Mutating a minibinder against an ESAT-6-like protein

The target is an ESAT-6-like protein from unclassified Oscillospiraceae, or possibly one domain of it.

Target sequence: MGNDRIEIDFHAAMESADALDQIAADLENALNNSYGEAMMRLSESWKGTNASFYQEKAAALMEQIQGSVNQIRSGAEEVRRTANRIHKAELLARTLAEARNY

Starting binder, 90 residues: RIEEAIEEALRERRKYLSDEEYEAFVEFFEAAVELIRILPQVLPVISGTSDGPNFPGNPEELAKKYIESLLEILEFAEENPDEEDEEEEE

This is the structural model for those sequences.
């Protein structure tokens, strides 16, 4: 009963961290393999002075999105560390409570 | 919708682009929209954790900024065609 909730909460937190990592991976893959390829093809197909301004803005957006990928991954690591710490503390607290009440 | 705004902007600029350039722009914006749609997927995950990660910003506002950047790219092409290459041939 109490064990089930502690493990359910821990498992949910770890699943959330895995979900964040998956979103980061999907974002990075789309960034490099869809957006980056399309950006390069555009730069080859469209030429002129204004095309270089486009390349600059498109590359800046790519860098901003790479920053978001990095932040999501760091968030997943924080979730994992926090979940592990809380999980251990909750298990200890239950063990101590069970020793007293029974 | 975001796709509708981009499609309208591309349609308005179609006359300045060759068929090849237009296809490249379409592919670029389709890839960018797909990419930007991934970012808000963090919102449900963050809401599901008791101490979600510190995301340094609102993912929806960031996605809006990315869309506006894309639309600026299109406007820049229309407003600044290769007129700057118009030389003083006289």
């Amino acid at each position: 009963m109490g064990n089930d909730r502690i493990e359910i909460d821990f498992h949910a937190a770890m699943e959330s961290a895995d979900a964040l990592d998956q979103i980061a991976a999907d974002l990075e893959n789309a960034l490099n393999n869809s957006y980056g390829e399309a950006m390069m093809r555009l730069s080859e197909s469209w030429k002129g002075t204004n095309a270089s301004f486009y390349q600059e803005k498109a590359a800046a957006l790519m860098e901003q999105i790479q920053g978001s990928v990095n932040q999501i991954r760091s968030g997943a690591e924080e979730v994992r560390r926090t979940a592990n710490r809380i999980h251990k503390a909750e298990l200890l607290a239950r063990t101590l409570a069970e020793a007293r009440n029974y | 919708r975001i796709e509708e705004a981009i499609e309208e902007a591309l349609r308005e600029r179609r006359k300045y682009l060759s068929d090849e350039e237009y296809e490249a722009f379409v592919e670029f914006f389709e890839a960018a929209v797909e990419l930007i749609r991934i970012l808000p997927q963090v919102l449900p995950v963050i809401s599901g954790t008791s101490d979600g990660p510190n995301f340094p910003g609102n993912p929806e506002e960031l996605a809006k900024k990315y869309i506006e950047s894309l639309l600026e790219i299109l406007e820049f092409a229309e407003e600044n065609p290769d007129e700057e290459d118009e030389e003083e041939e006289e």

The site is a long, mostly helical surface. Target L20, L27, Y35, M39, L42, Y54, L61, I65 and I72 make it largely hydrophobic, with charges at D26, R41 and K57. The binder meets it with helices 2 and 3 and the loop between them. All structures and binding outcomes here are computed predictions, not assay results.

1. The mutation is T49->I in the binder loop, where threonine only grazes target S16. Carrying it, the binder is predicted to improve on the starting design. I49 rests against target S16 and V79, and binder P53 also reaches V79. The larger, nonpolar side chain probably covers this end of the site better. This becomes the running best.

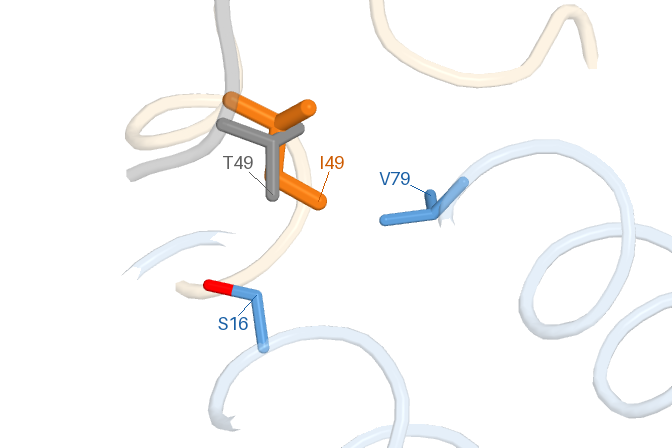
T49->I beside target S16 and V79, with the old side chain gray, the new one orange and target residues blue. Each close-up shows one of several predicted models, with close polar atoms joined by dashes; the description keeps to bonds found in a majority of the models.

2. D85->P replaces a helix 3 aspartate with no lasting target contact. Versus the running best, the variant is probably an equally good binder. P85 lies against target W46, apparently to little benefit, and is not kept.

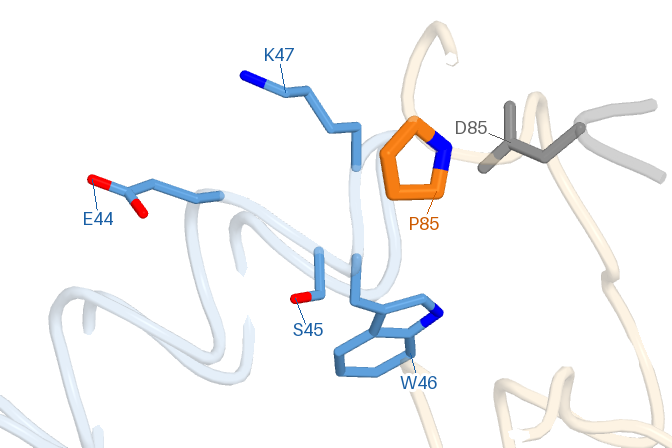
D85->P near target S45 and W46, with the old binder laid onto the new pose.

3. N80->Y changes a helix 3 residue whose backbone hydrogen-bonds to target N50. As modeled, it appears to leave binding about the same. Tyrosine keeps the bond, which needs no particular side chain, and leans on N50, while contacts with target S45 and W46 lapse elsewhere. The running best stands.

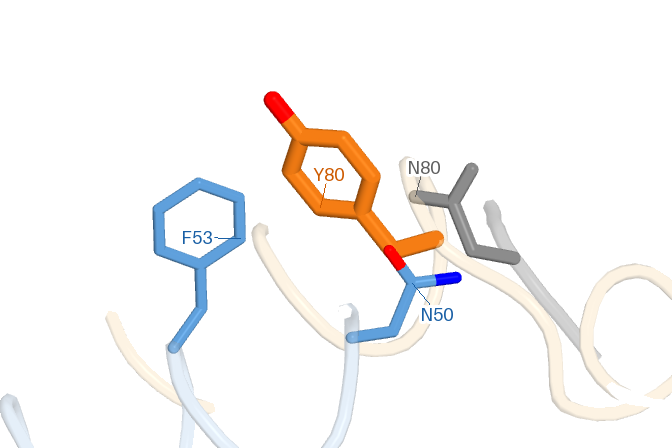
N80->Y beside target N50 and F53.

4. This step combines I38->K, Y66->L, D82->E and D85->P. Binder I38 sits on target D26 and L27; Y66 meets target L61, Q64 and I65, hydrogen-bonding to S68 and the Q64 backbone. Binder D82 skims the target around W46, and D85 is free. Swapping these in is expected to leave a far weaker binder. No reliable pose emerges to explain why, though a charge beside target L27 is one suspect. None is kept.

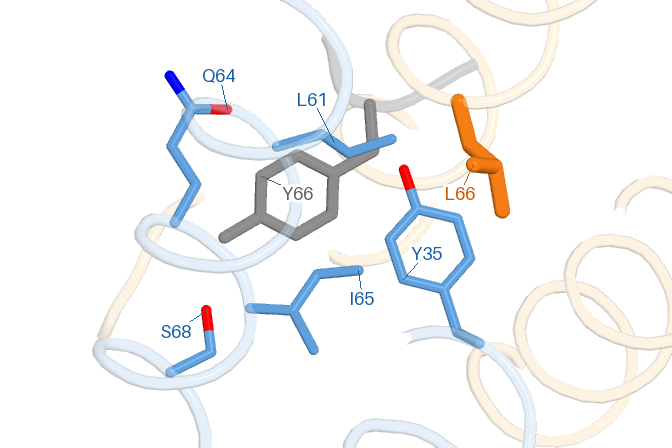
Y66->L with target Y35, L61, Q64, I65 and S68.

5. Consider F28->V, P56->L, I73->L and F76->E. Binder F28, in helix 2, nests among target Y35, A38, M39, L42, Y54 and A58. P56 meets target Q71, I73 target Y54 and K57, and F76 target F53. Relative to the running best, predicted affinity is lowered. V28 loses target Y35, Y54 and A58, and L56 hardly reaches Q71, while L73 and E76 keep their partners. Losing the ring at 28 is a plausible cause, though not isolated here. The set is dropped.

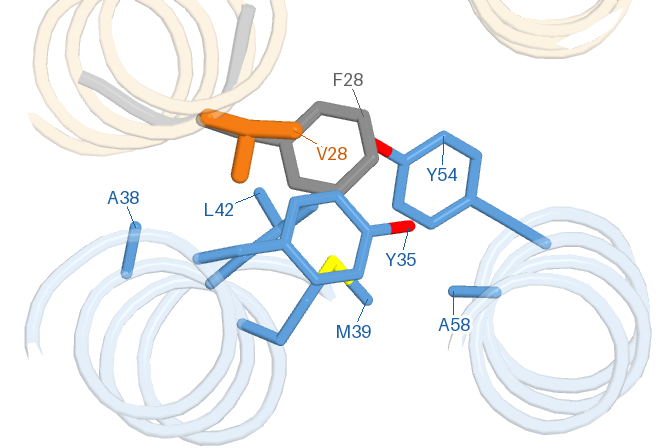
F28->V among target Y35, A38, M39, L42, Y54 and A58.

6. The entry is I49->L, A77->L, N80->L and P81->G. Binder I49 touches target S16 and V79, A77 touches target W46, N80 has its backbone bond to target N50, and P81 has no stable partner. Relative to the running best, computed binding improves. L49 keeps the same neighbors, L80 brushes target W46, and L77 and G81 make no lasting contact. The contacts do not explain the gain. All four mutations carry forward.

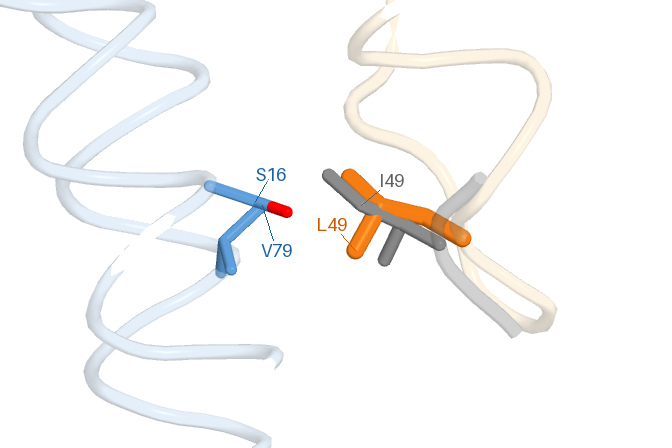
I49->L beside target S16 and V79.

7. The mutations are A32->K, L35->V, L80->W and E84->D. In helix 2, A32 faces target Y35, and L35 fits against target L27, A30, L31, Y35 and I65. Binder L80 grazes target W46, and E84 is free. Carrying these, the binder is predicted to be severely impaired, and it cannot be placed with confidence. Adding a long, charged side chain and shortening a leucine may disrupt this hydrophobic patch, but neither is tested alone. The running best stands.

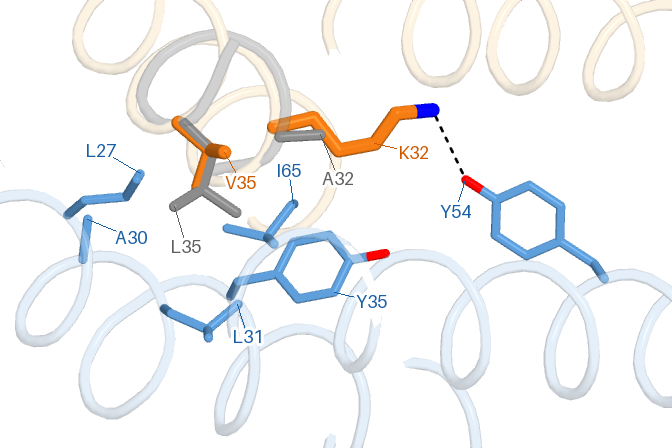
L35->V and A32->K with target L27, A30, L31, Y35 and I65.

8. E20->D shortens a helix 2 residue that just reaches target S45. Versus the running best, the variant is predicted to bind about equally well. D20 makes the same marginal contact, suggesting that length matters little here. It is not kept.

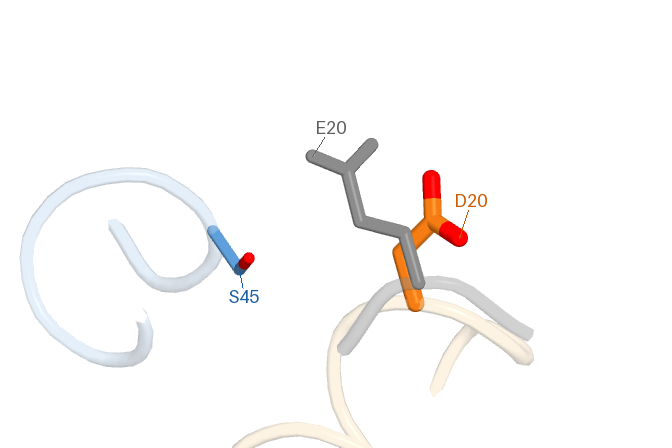
E20->D beside target S45.

9. F28->V alone replaces the ring seated among target Y35, A38, M39, L42, Y54 and A58. As modeled, it appears to impair binding greatly. V28 retains only target A38 and M39, and binder I73 loses target K57 and A58. Valine is probably too small for the pocket, which supports the suspicion from step 5. F28 stays.

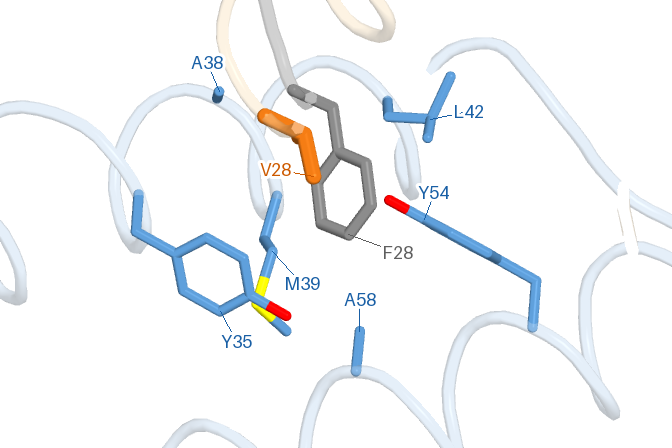
F28->V with target Y35, A38, M39, L42, Y54 and A58.

10. F55->Q changes a loop residue lying on target I72. Swapping in glutamine is expected to leave a much weaker binder. Q55 holds no stable contact. Binder I46 picks up target L20 and I72, but Q41 loses target I23 and V42 loses target L20. The ring likely anchors the loop on a nonpolar surface that suits an amide poorly. F55 stays.

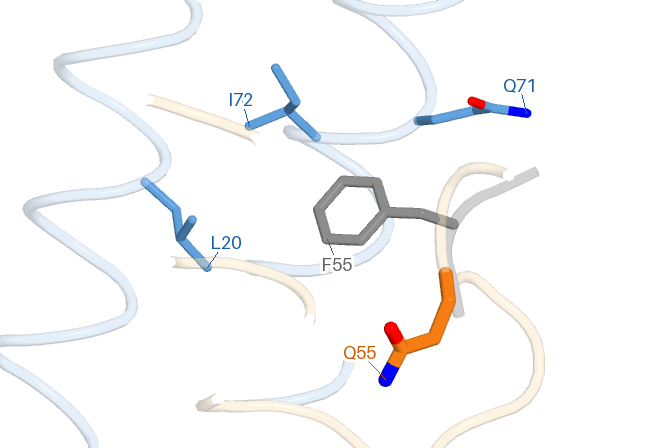
F55->Q near target L20, Q71 and I72.

11. Consider E20->D, F28->W, A31->T and L39->F. Binder E20 grazes target S45, F28 fills its pocket, A31 meets target S34 and Y35, and L39 skims target S68 and I72. Predicted affinity falls below that of the running best. W28 hydrogen-bonds to target Y35 but loses L42, F39 engages target L27, S68 and I72, and D20 and T31 keep their partners. The added bulk may unsettle helix 2, though no single mutation can be blamed. None is kept.

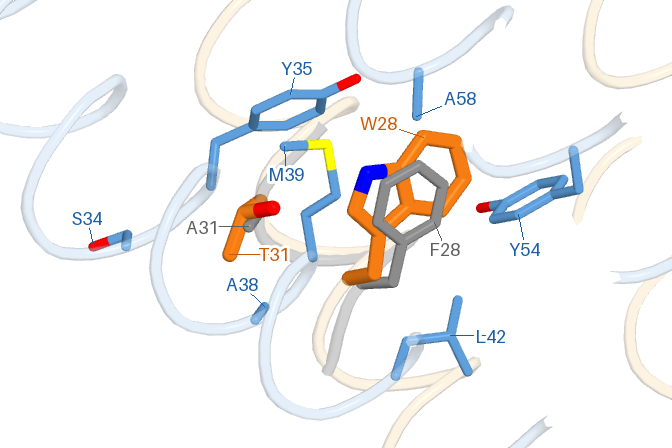
F28->W and A31->T with target S34, Y35, M39, L42 and Y54.

12. The entry is E20->Q, F76->V and D85->A. Binder F76 lies on target N50, F53, Y54 and K57, E20 brushes target S45, and D85 is free. Computed binding persists about unchanged. V76 keeps only target N50 and F53, while Q20 and A85 add nothing, so the ring at 76 seems dispensable in this combination. The running best stands.

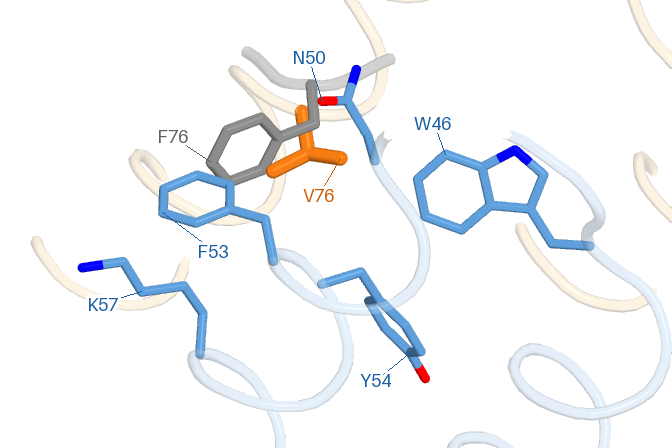
F76->V near target W46, N50, F53, Y54 and K57.

13. The mutations are A24->L, L39->V and P56->V. Binder A24 touches target L42, L39 skims target S68 and I72, and P56 touches target Q71. Carrying these, the binder is essentially unchanged in predicted binding. L24 adds target R41, V39 meets target L27, and V56 keeps Q71. These positions appear to tolerate modest aliphatic changes. The set is not adopted.

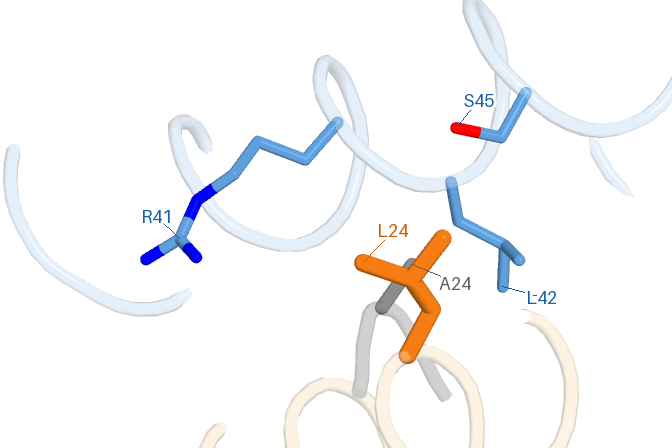
A24->L beside target R41, L42 and S45.

14. This step combines E21->Q, Y66->L and S69->I. Binder E21 touches target S45, Y66 has its hydrogen bonds and contacts from target L61 to S68, and S69 grazes target L61 and Q64. Versus the running best, the variant is predicted to be the stronger binder. Q21 hydrogen-bonds to the target S45 backbone, L66 meets target Y35, L61 and I65, and I69 covers target K57 and L61. Better hydrophobic packing may outweigh the lost tyrosine bonds, though credit belongs to the set. Y66->L, also in step 4, is evidently tolerable here. All three carry forward.

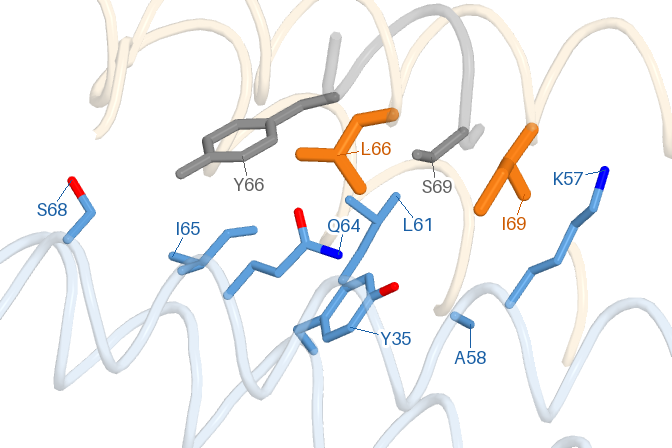
Y66->L and S69->I with target Y35, K57, L61, Q64 and I65.

15. What is modeled here is I38->R, F55->Q and F76->E. Binder I38 rests on target D26 and L27, F55 on target Q71, I72 and G75, and F76 on target W46, N50 and Y54. The combination is predicted to impair binding. R38 keeps only target L27, E76 hydrogen-bonds to target N50, and Q55 again disengages. Step 10 makes the loss of F55 a likely contributor. The set is dropped.

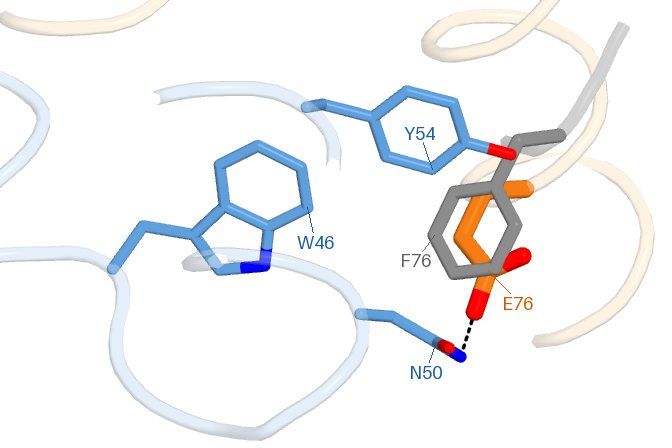
F76->E near target W46, N50 and Y54.

16. The mutations are A24->Y, F28->I, L39->F and E72->L. Binder A24 meets target R41 and L42, F28 occupies its pocket, L39 touches target L27, and E72 lies on target Y54 and forms a salt bridge with K57. Swapping these in is expected to leave a far weaker binder. I28 misses target L42 and A58, L72 gives up the salt bridge, and binder E23 loses its bridge to target R41. Y24 keeps its partners, and F39 adds target S68 and I72. An underfilled pocket and lost charge pairs may both contribute. None is kept.

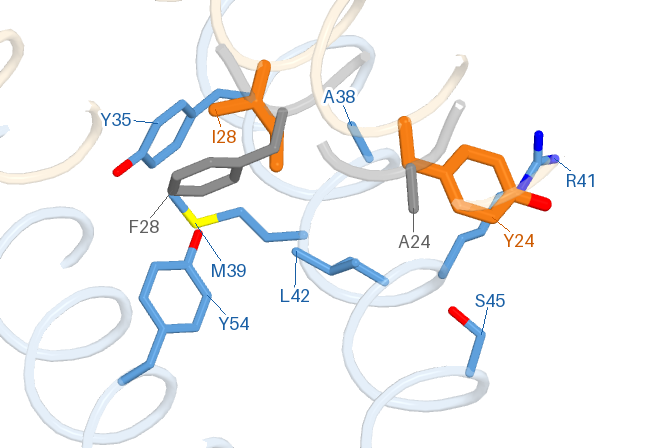
F28->I and A24->Y with target Y35, A38, M39, R41 and L42.

The overall best is the step 14 design, predicted to bind far better than the start. It carries E21->Q, T49->L, Y66->L, S69->I, A77->L, N80->L and P81->G.

Final sequence: RIEEAIEEALRERRKYLSDEQYEAFVEFFEAAVELIRILPQVLPVISGLSDGPNFPGNPEELAKKLIEILLEILEFLEELGDEEDEEEEE

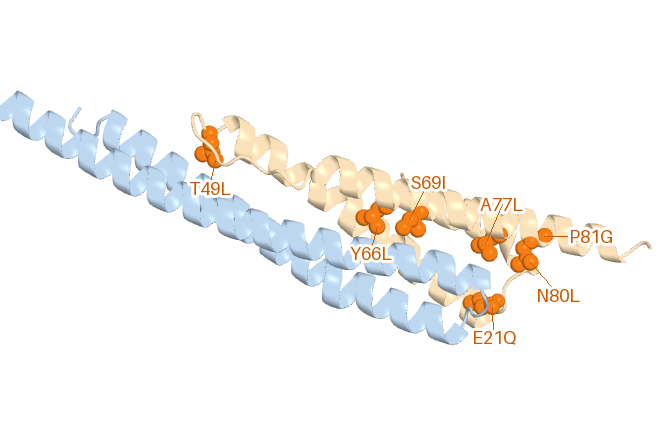
The final complex, with the target pale blue, the binder pale orange and side chains that differ from the start as orange spheres.

The predictions favor a long hydrophobic binder face with two phenylalanine anchors: F28 in the pocket around target Y35, M39 and L42, and F55 on target I72. They favor a sizable aliphatic residue at binder position 49, beside target V79. As a set, they also favor L66 and I69 over target L61 with Q21 at target S45. Binder positions 20, 76 and 85 appear more forgiving.

The clearest things to avoid are a small side chain at 28 and a polar one at 55; no variant replacing either ring matches the running best. On weaker evidence from combined mutations, the predictions favor keeping binder A31 and A32 small, L35 and I38 hydrophobic, and acidic residues opposite target R41 and K57, while avoiding positive charge at 32 and 38.